Engineer: The target is the biotin carboxyl carrier protein subunit of acetyl-CoA carboxylase from Bacillota: MKTYKVTVNDKEYIVKLEEVDANTAVEQPETAAVSANQTSQHAAPVASGNGEVVEAPLQGAILKLFIQPGTEIKMGETVLIIEAMKLENEVVAPRDGVVQEVFVKEGQMVDAEDALYSLV

The starting design is a 90-residue minibinder: SSYFKYFEEYNFVLPEEDLYINIGIGELNGEPVAQIYIVRKGYPVRIRYLPEALKESKEPTPEVREKVLKEHLKYLKENFGIDFEEIEDQ

Folding the sequences together gives this model.
């Protein structure tokens, strides 16, 4: 077990990290992407307003975009990919819902907190 | 279908910052890969990659696992501003 001083937003925390037993592997459903081909017939944009805006979690380039207005998404599915420092950062759906708007395009550079899409 | 299984993982929970991080080495379609799963303020990001330590050896020995952990922590510092400093055991 290792002890770390972890600094976040100029605040320091002392944390002990425990290894999880490798023989009790935690399985996660593999979702390569939102099933973008799974656009339902009611996939037309829902009424505007009160949609939750999902912001970019880091700076980078939009490498892949798997959604469009009306796409139905499920929690845990990859919605888009941001490339940063040569690694692909999969932006994951925070909950089930329907994509209302998409504010970015493939190839677009984004900064942290830029709007990516909205979800209802 | 495919699924990700951990061989070794660490959990870090910091409720004061609405922060959850799961990091480690797992398997995807029979190949060892490293993963960072970070949730900040309820918004998850997943990073899967082949770290330098695994490119030369696909066997996740304890030594390789330690190197991969250091690569994970470096990525978190550089891209998410989360700085881990190991405290010497005394």

How does it sit?

Analyst: Every structure and binding effect here is a computed best guess, and none is measured. The binder's first and fifth strands pair with the target's N-terminal region. Its fourth strand pairs with target Glu90 and Val92, and binder residues 43 to 49 lay their side chains across the surrounding surface. Each step mutates the reference, meaning the best binder so far.

Engineer: Binder Val45 rests against target Pro57 and Asn89. Is it true that p.Val45Gln would leave binding unaffected?

Analyst: No, predicted binding drops sharply, and the binder can no longer be placed reliably. A longer, polar side chain probably fits poorly where compact valine sits.

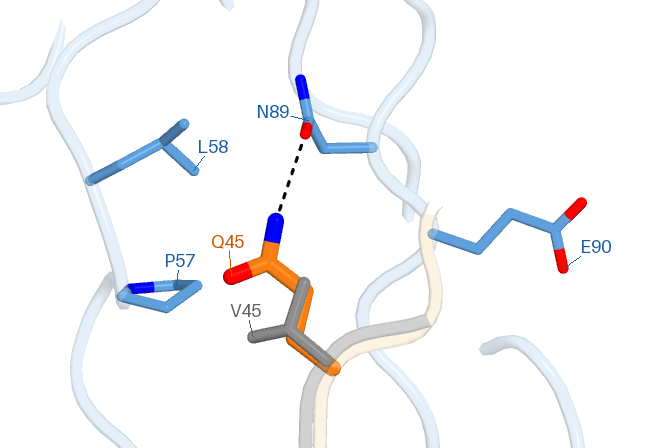
The p.Val45Gln site, with the old side chain gray, the new one orange, and target Pro57, Leu58, Asn89 and Glu90 blue. The close-ups each come from a single predicted structure, whose polar contacts are dashed; some don't hold up in repeat predictions, and the text doesn't count them.

Engineer: Binder Arg40, in the third strand, grazes target Val8. What's the verdict on p.Arg40Asp?

Analyst: Unfavorable: weaker predicted binding. Aspartate makes no lasting contact, and binder Phe12 loses target Val6. The charge reversal may act indirectly.

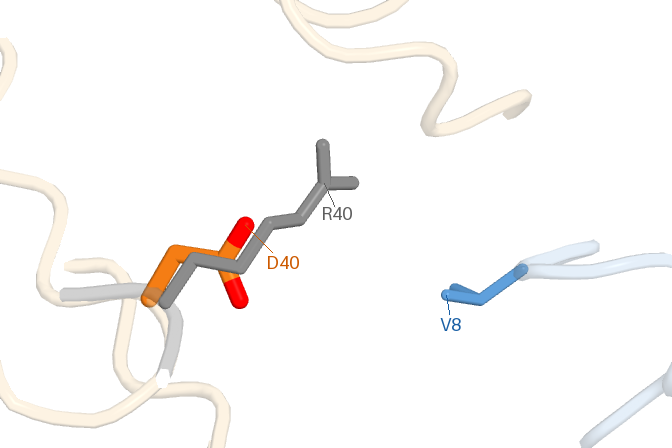
The p.Arg40Asp site with target Val8.

Engineer: Binder Asn79, in the second helix, brushes target Leu58, Ala84 and Met85. Which direction does binding move with p.Asn79His?

Analyst: Nowhere; the prediction stays about flat. Histidine settles against target Leu58 and Met85, but the closer contact brings no clear benefit.

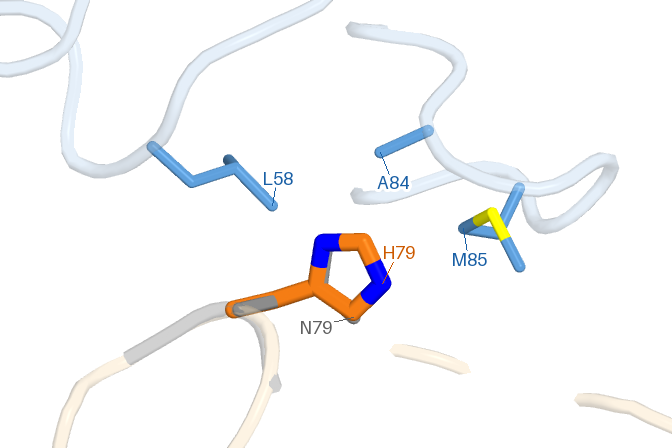
The p.Asn79His site with target Leu58, Ala84 and Met85.

Engineer: Binder Ile47 lies against target Leu87 and Asn89. Does p.Ile47Asn tend to improve or spoil binding?

Analyst: It is predicted to spoil it. Asparagine hydrogen-bonds to the backbone of target Glu88, which apparently cannot make up for isoleucine's lost nonpolar packing.

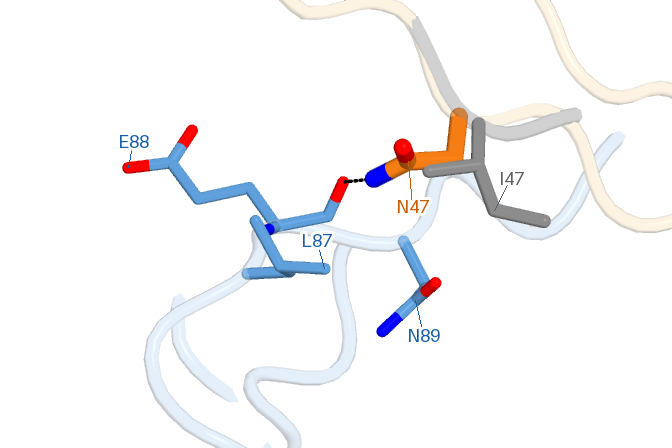
The p.Ile47Asn site with target Leu87, Glu88 and Asn89.

Engineer: Binder Glu8, in the first strand, sits near target Glu19. Does the p.Glu8Tyr variant lose affinity?

Analyst: No, it gains predicted affinity and becomes the reference. Tyrosine lies against target Glu19, which also forms a salt bridge with binder Arg65, and binder Phe7 gains a backbone hydrogen bond to target Ala22. Replacing repulsion between two negative charges with packing probably helps.

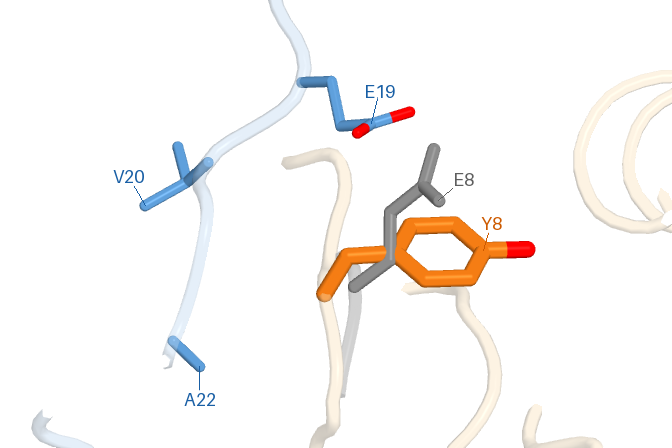
The p.Glu8Tyr site with target Glu19, Val20 and Ala22.

Engineer: Binder Phe7 has that backbone bond, while binder Val33, in a loop, has no stable target contact. Tell me whether p.Phe7Lys with p.Val33Ala affects binding.

Analyst: It seems to: modelled binding improves, and both join the reference. Lys7 keeps the bond and Ala33 stays out of contact. Binder Tyr8 reaches target Asp21, while binder Ser2 and Phe4 lose contacts. These shifts don't clearly explain the gain, and neither mutation can be credited alone.

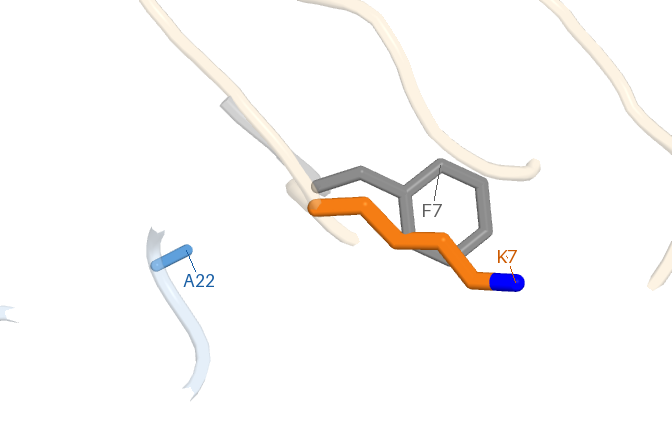
The p.Phe7Lys site with target Ala22.

Engineer: Binder Arg46 hydrogen-bonds to target Thr78, leans on Val92, and holds Glu90 through both a backbone bond and a salt bridge. Would p.Arg46Tyr leave binding unaffected?

Analyst: No, computed binding falls steeply. Tyrosine keeps the backbone bond and the packing, but loses the salt bridge and the bond to target Thr78. Those polar links appear important, even though binder Arg48 now pairs with target Glu90.

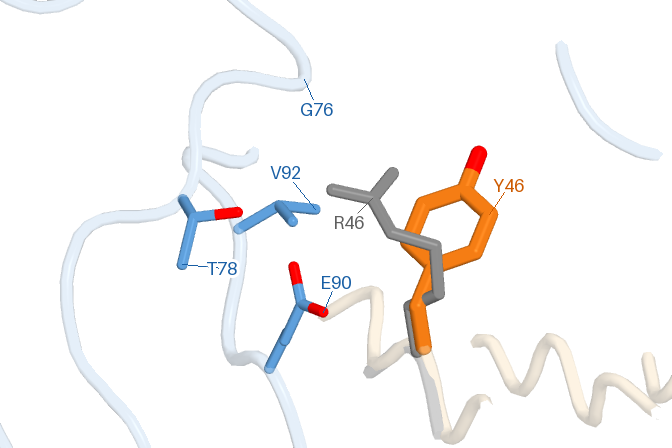
The p.Arg46Tyr site with target Gly76, Thr78, Glu90 and Val92.

Engineer: Binder Leu73, in the second helix, touches target Tyr4. What's the verdict on p.Leu73Ile?

Analyst: Indifferent: no real change is predicted. Isoleucine meets the same tyrosine, suggesting that either nonpolar shape serves. The reference keeps leucine.

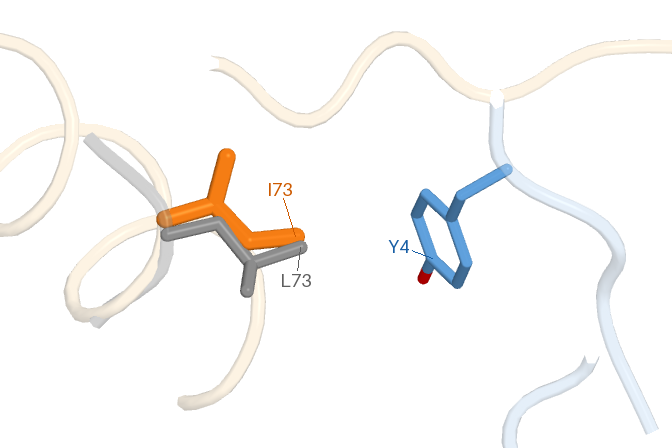
The p.Leu73Ile site with target Tyr4.

Engineer: Binder Glu9 meets target Val20 through packing and a backbone bond, and binder Ile82, in a loop, skims target Val6, Thr7 and Val8. Which way does binding move with p.Glu9Pro plus p.Ile82Lys?

Analyst: Far downward, in the prediction. Pro9 retains both contacts and Lys82 rests on target Val8, but binder Tyr8, Glu16 and Tyr75 lose some packing. Proline may strain the strand, or lysine's charge may suit its nonpolar neighbor poorly; this step cannot separate the two.

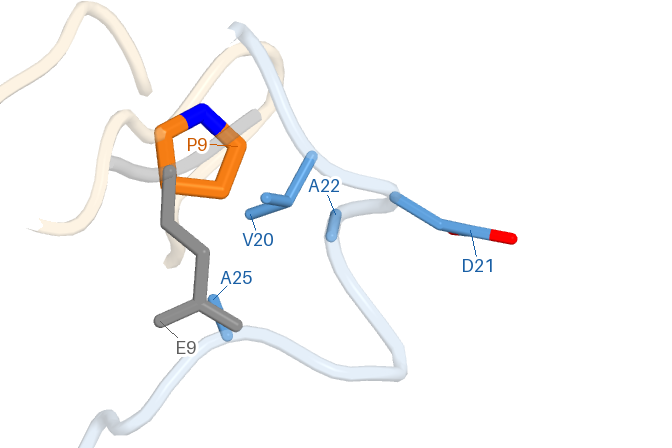
The p.Glu9Pro site with target Val20, Asp21, Ala22 and Ala25.

Engineer: Binder His72, in the second helix, has no persistent target contact. Does p.His72Ser improve or spoil binding?

Analyst: It is predicted to improve it, and enters the reference. Serine makes no persistent contact either. Binder Ile82 settles onto target Val8, while binder Ile87 loses target Tyr4 and Lys5. The contacts leave the gain unexplained.

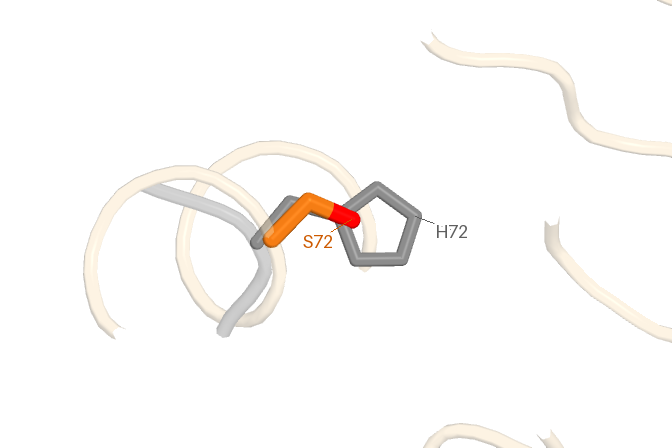
The p.His72Ser site, with no target residue near enough to draw.

Engineer: Binder Phe12 touches target Leu17, and binder Tyr20, in the second strand, touches target Ala33 and Ala36. Does combining p.Phe12Ser and p.Tyr20Met cost affinity?

Analyst: No, predicted affinity is preserved. Ser12 only grazes target Val15 and Leu17, and Met20 has no firm contact. Binder Phe84 takes up packing against target Leu17 as binder Tyr10 and Leu69 lose it, which may compensate.

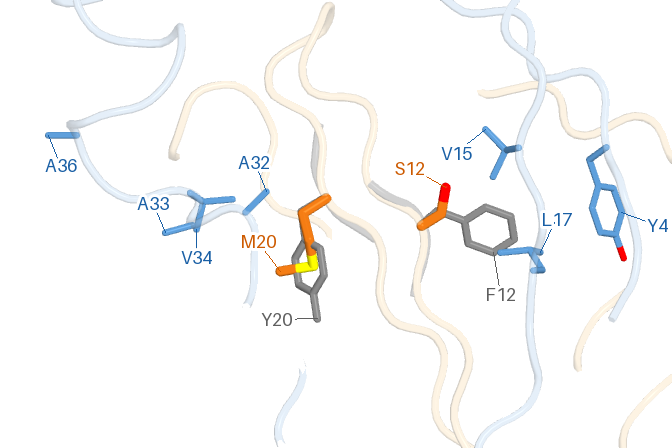
The p.Phe12Ser and p.Tyr20Met sites with target residues including Val15, Leu17, Ala33 and Ala36.

Engineer: In the reference, binder Phe12 and the second helix's Leu69 both touch target Leu17. Tell me whether p.Phe12Met with p.Leu69Trp affects binding.

Analyst: It doesn't appear to in the prediction. Met12 contacts target Val6, Val15 and Leu17. Trp69 touches and hydrogen-bonds to target Glu19, while binder Tyr10 loses its bond there, so gains and losses may cancel.

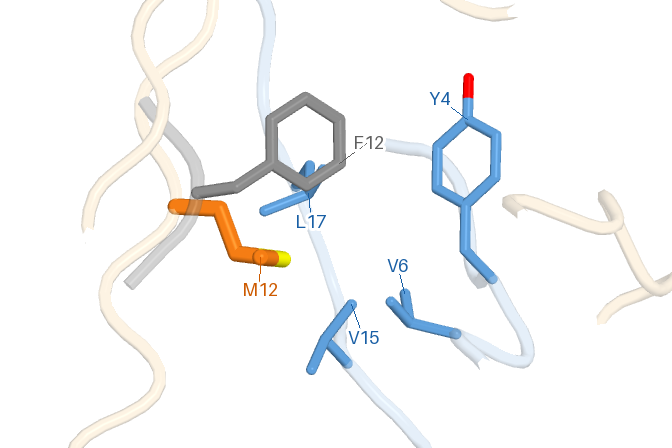
The p.Phe12Met site with target Tyr4, Val6, Val15 and Leu17.

Engineer: Binder Pro44 nestles against target Val92 and Pro94, with a backbone bond to the valine. Is it true that p.Pro44Val would leave binding unaffected?

Analyst: No, binding is expected to drop. Valine keeps those contacts, but neighboring binder Tyr43 loses its hydrogen bond to target Glu52 and exchanges target Val54 and Pro94 for Pro57. Proline's rigidity may hold that tyrosine in place.

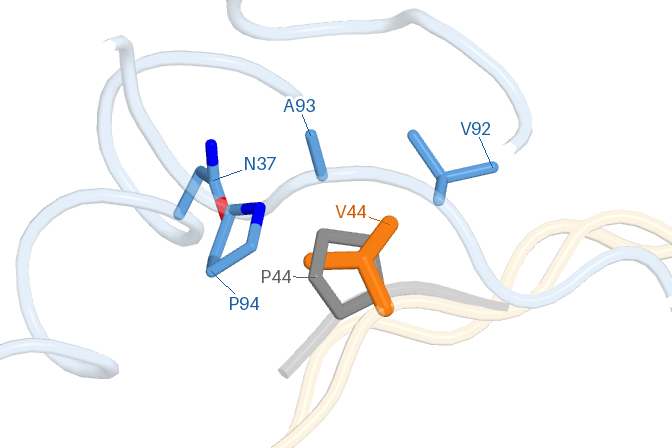
The p.Pro44Val site with target Asn37, Val92, Ala93 and Pro94.

Engineer: Binder Tyr8 contacts target Glu19 and Asp21. Binder Glu17, in a loop, touches target Val8 and Tyr13 and hydrogen-bonds to Asn9 and Tyr13. What's the verdict on p.Tyr8Phe with p.Glu17Asp?

Analyst: Indifferent: computed binding hardly changes. Phe8 keeps the ring's contacts and adds target Val20, while the shorter Asp17 loses the bond to target Asn9. Neither that bond nor the tyrosine hydroxyl seems essential, though the mutations could offset each other.

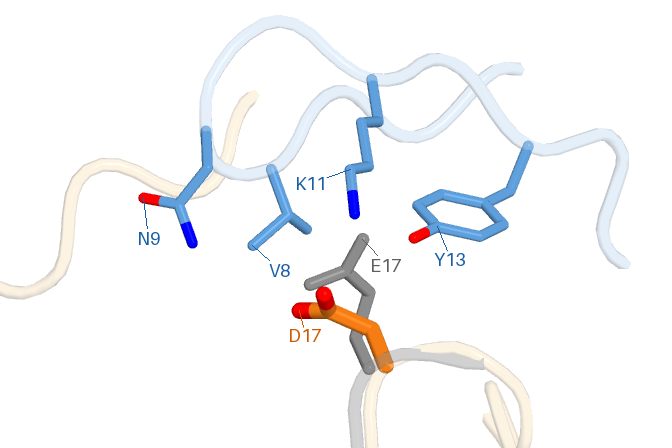
The p.Glu17Asp site with target Val8, Asn9, Lys11 and Tyr13.

Engineer: The reference still has Glu17, with the same packing and hydrogen bonds. Which direction does binding move with p.Glu17Leu?

Analyst: It stays about level in the prediction. Leucine lies against target Val8 and Tyr13 without the hydrogen bonds, suggesting that packing is enough here.

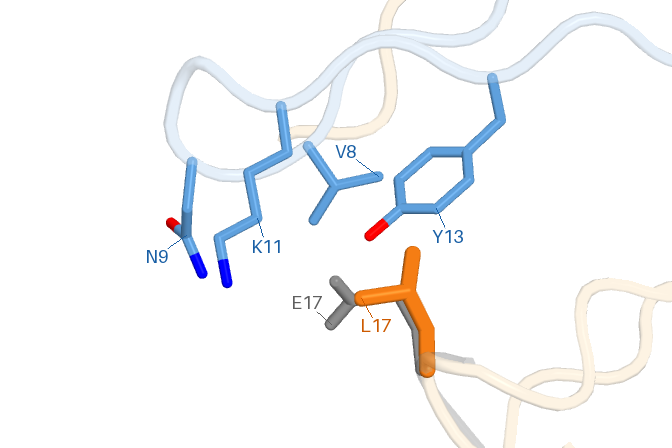
The p.Glu17Leu site with target Val8, Asn9, Lys11 and Tyr13.

Engineer: Binder Tyr49 rests on target Leu87. Does p.Tyr49Ile tend to improve or spoil binding?

Analyst: It is predicted to spoil it badly. Isoleucine still touches that leucine, so the contacts alone don't explain the loss. Perhaps a broad, flat ring covers it in a way that a branched side chain cannot.

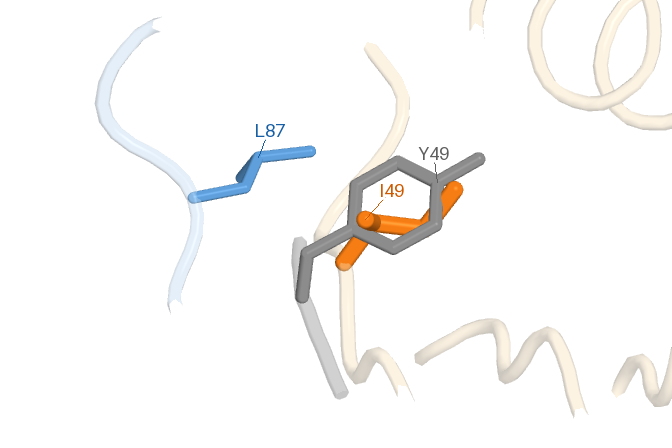
The p.Tyr49Ile site with target Leu87.

Engineer: Binder Glu9 pairs with target Val20, and binder Glu16, in a loop, touches target Tyr13. Does the variant with p.Glu9Trp and p.Glu16Ile lose affinity?

Analyst: No, modelled affinity is preserved. Both keep their contacts, and Trp9 also reaches target Ala22, Ala25 and Pro29. The extra nonpolar contact apparently offers no net advantage.

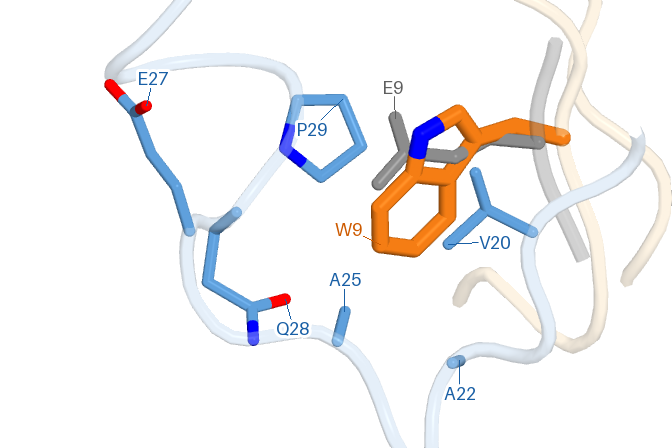
The p.Glu9Trp site with target residues including Val20, Ala22, Ala25 and Pro29.

Engineer: Binder Val45 still sits against target Pro57 and Asn89. Tell me whether p.Val45Asn affects binding.

Analyst: It seems to: predicted binding weakens. Asparagine touches target Pro57 and hydrogen-bonds to Asn89. As with glutamine, a polar amide seems a poor substitute for valine, perhaps because it must shed water to fit.

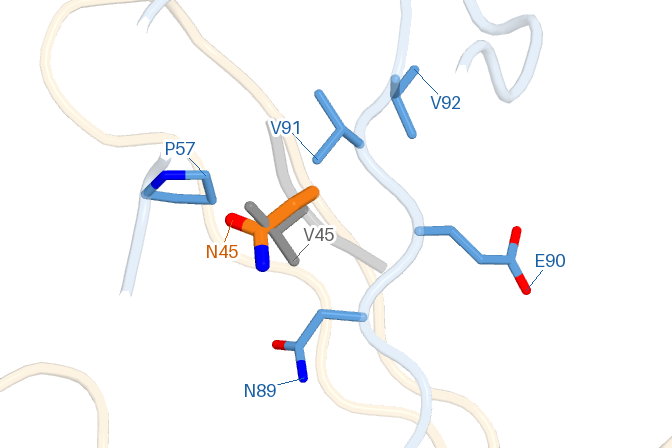
The p.Val45Asn site with target residues including Pro57 and Asn89.

Engineer: Which design comes out best?

Analyst: The one carrying p.Phe7Lys, p.Glu8Tyr, p.Val33Ala and p.His72Ser. It is predicted to bind far better than the start, with a confidently modelled interface. Its sequence is: SSYFKYKYEYNFVLPEEDLYINIGIGELNGEPAAQIYIVRKGYPVRIRYLPEALKESKEPTPEVREKVLKESLKYLKENFGIDFEEIEDQ

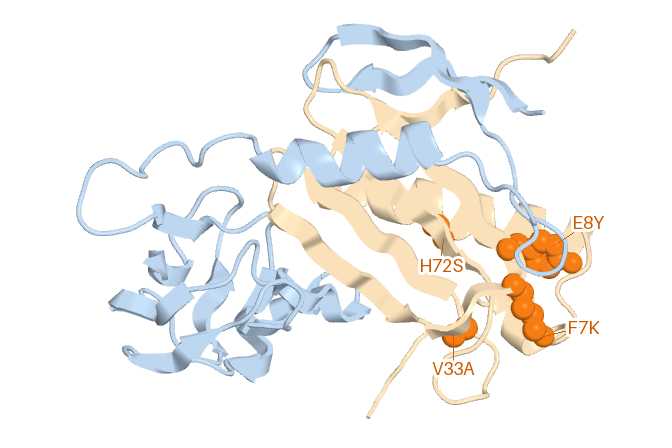
The whole final complex, with the target pale blue, the binder pale orange, and side chains that differ from the start as orange spheres.

Engineer: What does this target want from a binder?

Analyst: The predictions favor preserving the binder's fourth strand: rigid Pro44 beside Tyr43, compact nonpolar Val45 and Ile47, Arg46 reaching target Thr78 and Glu90, and aromatic Tyr49 over target Leu87. On the first strand, they favor an uncharged ring at binder position 8, facing target Glu19. Binder Ser72 and the Lys7 and Ala33 pair are also favored, for unclear reasons, while binder positions 12, 16, 17, 20, 69, 73 and 79 tolerate the mutations tried, several only as parts of pairs.

On the binder, the predictions argue against a negative charge at 8 or 40, proline at 9 together with lysine at 82, and polar amides at 45 or 47, even when these add a hydrogen bond.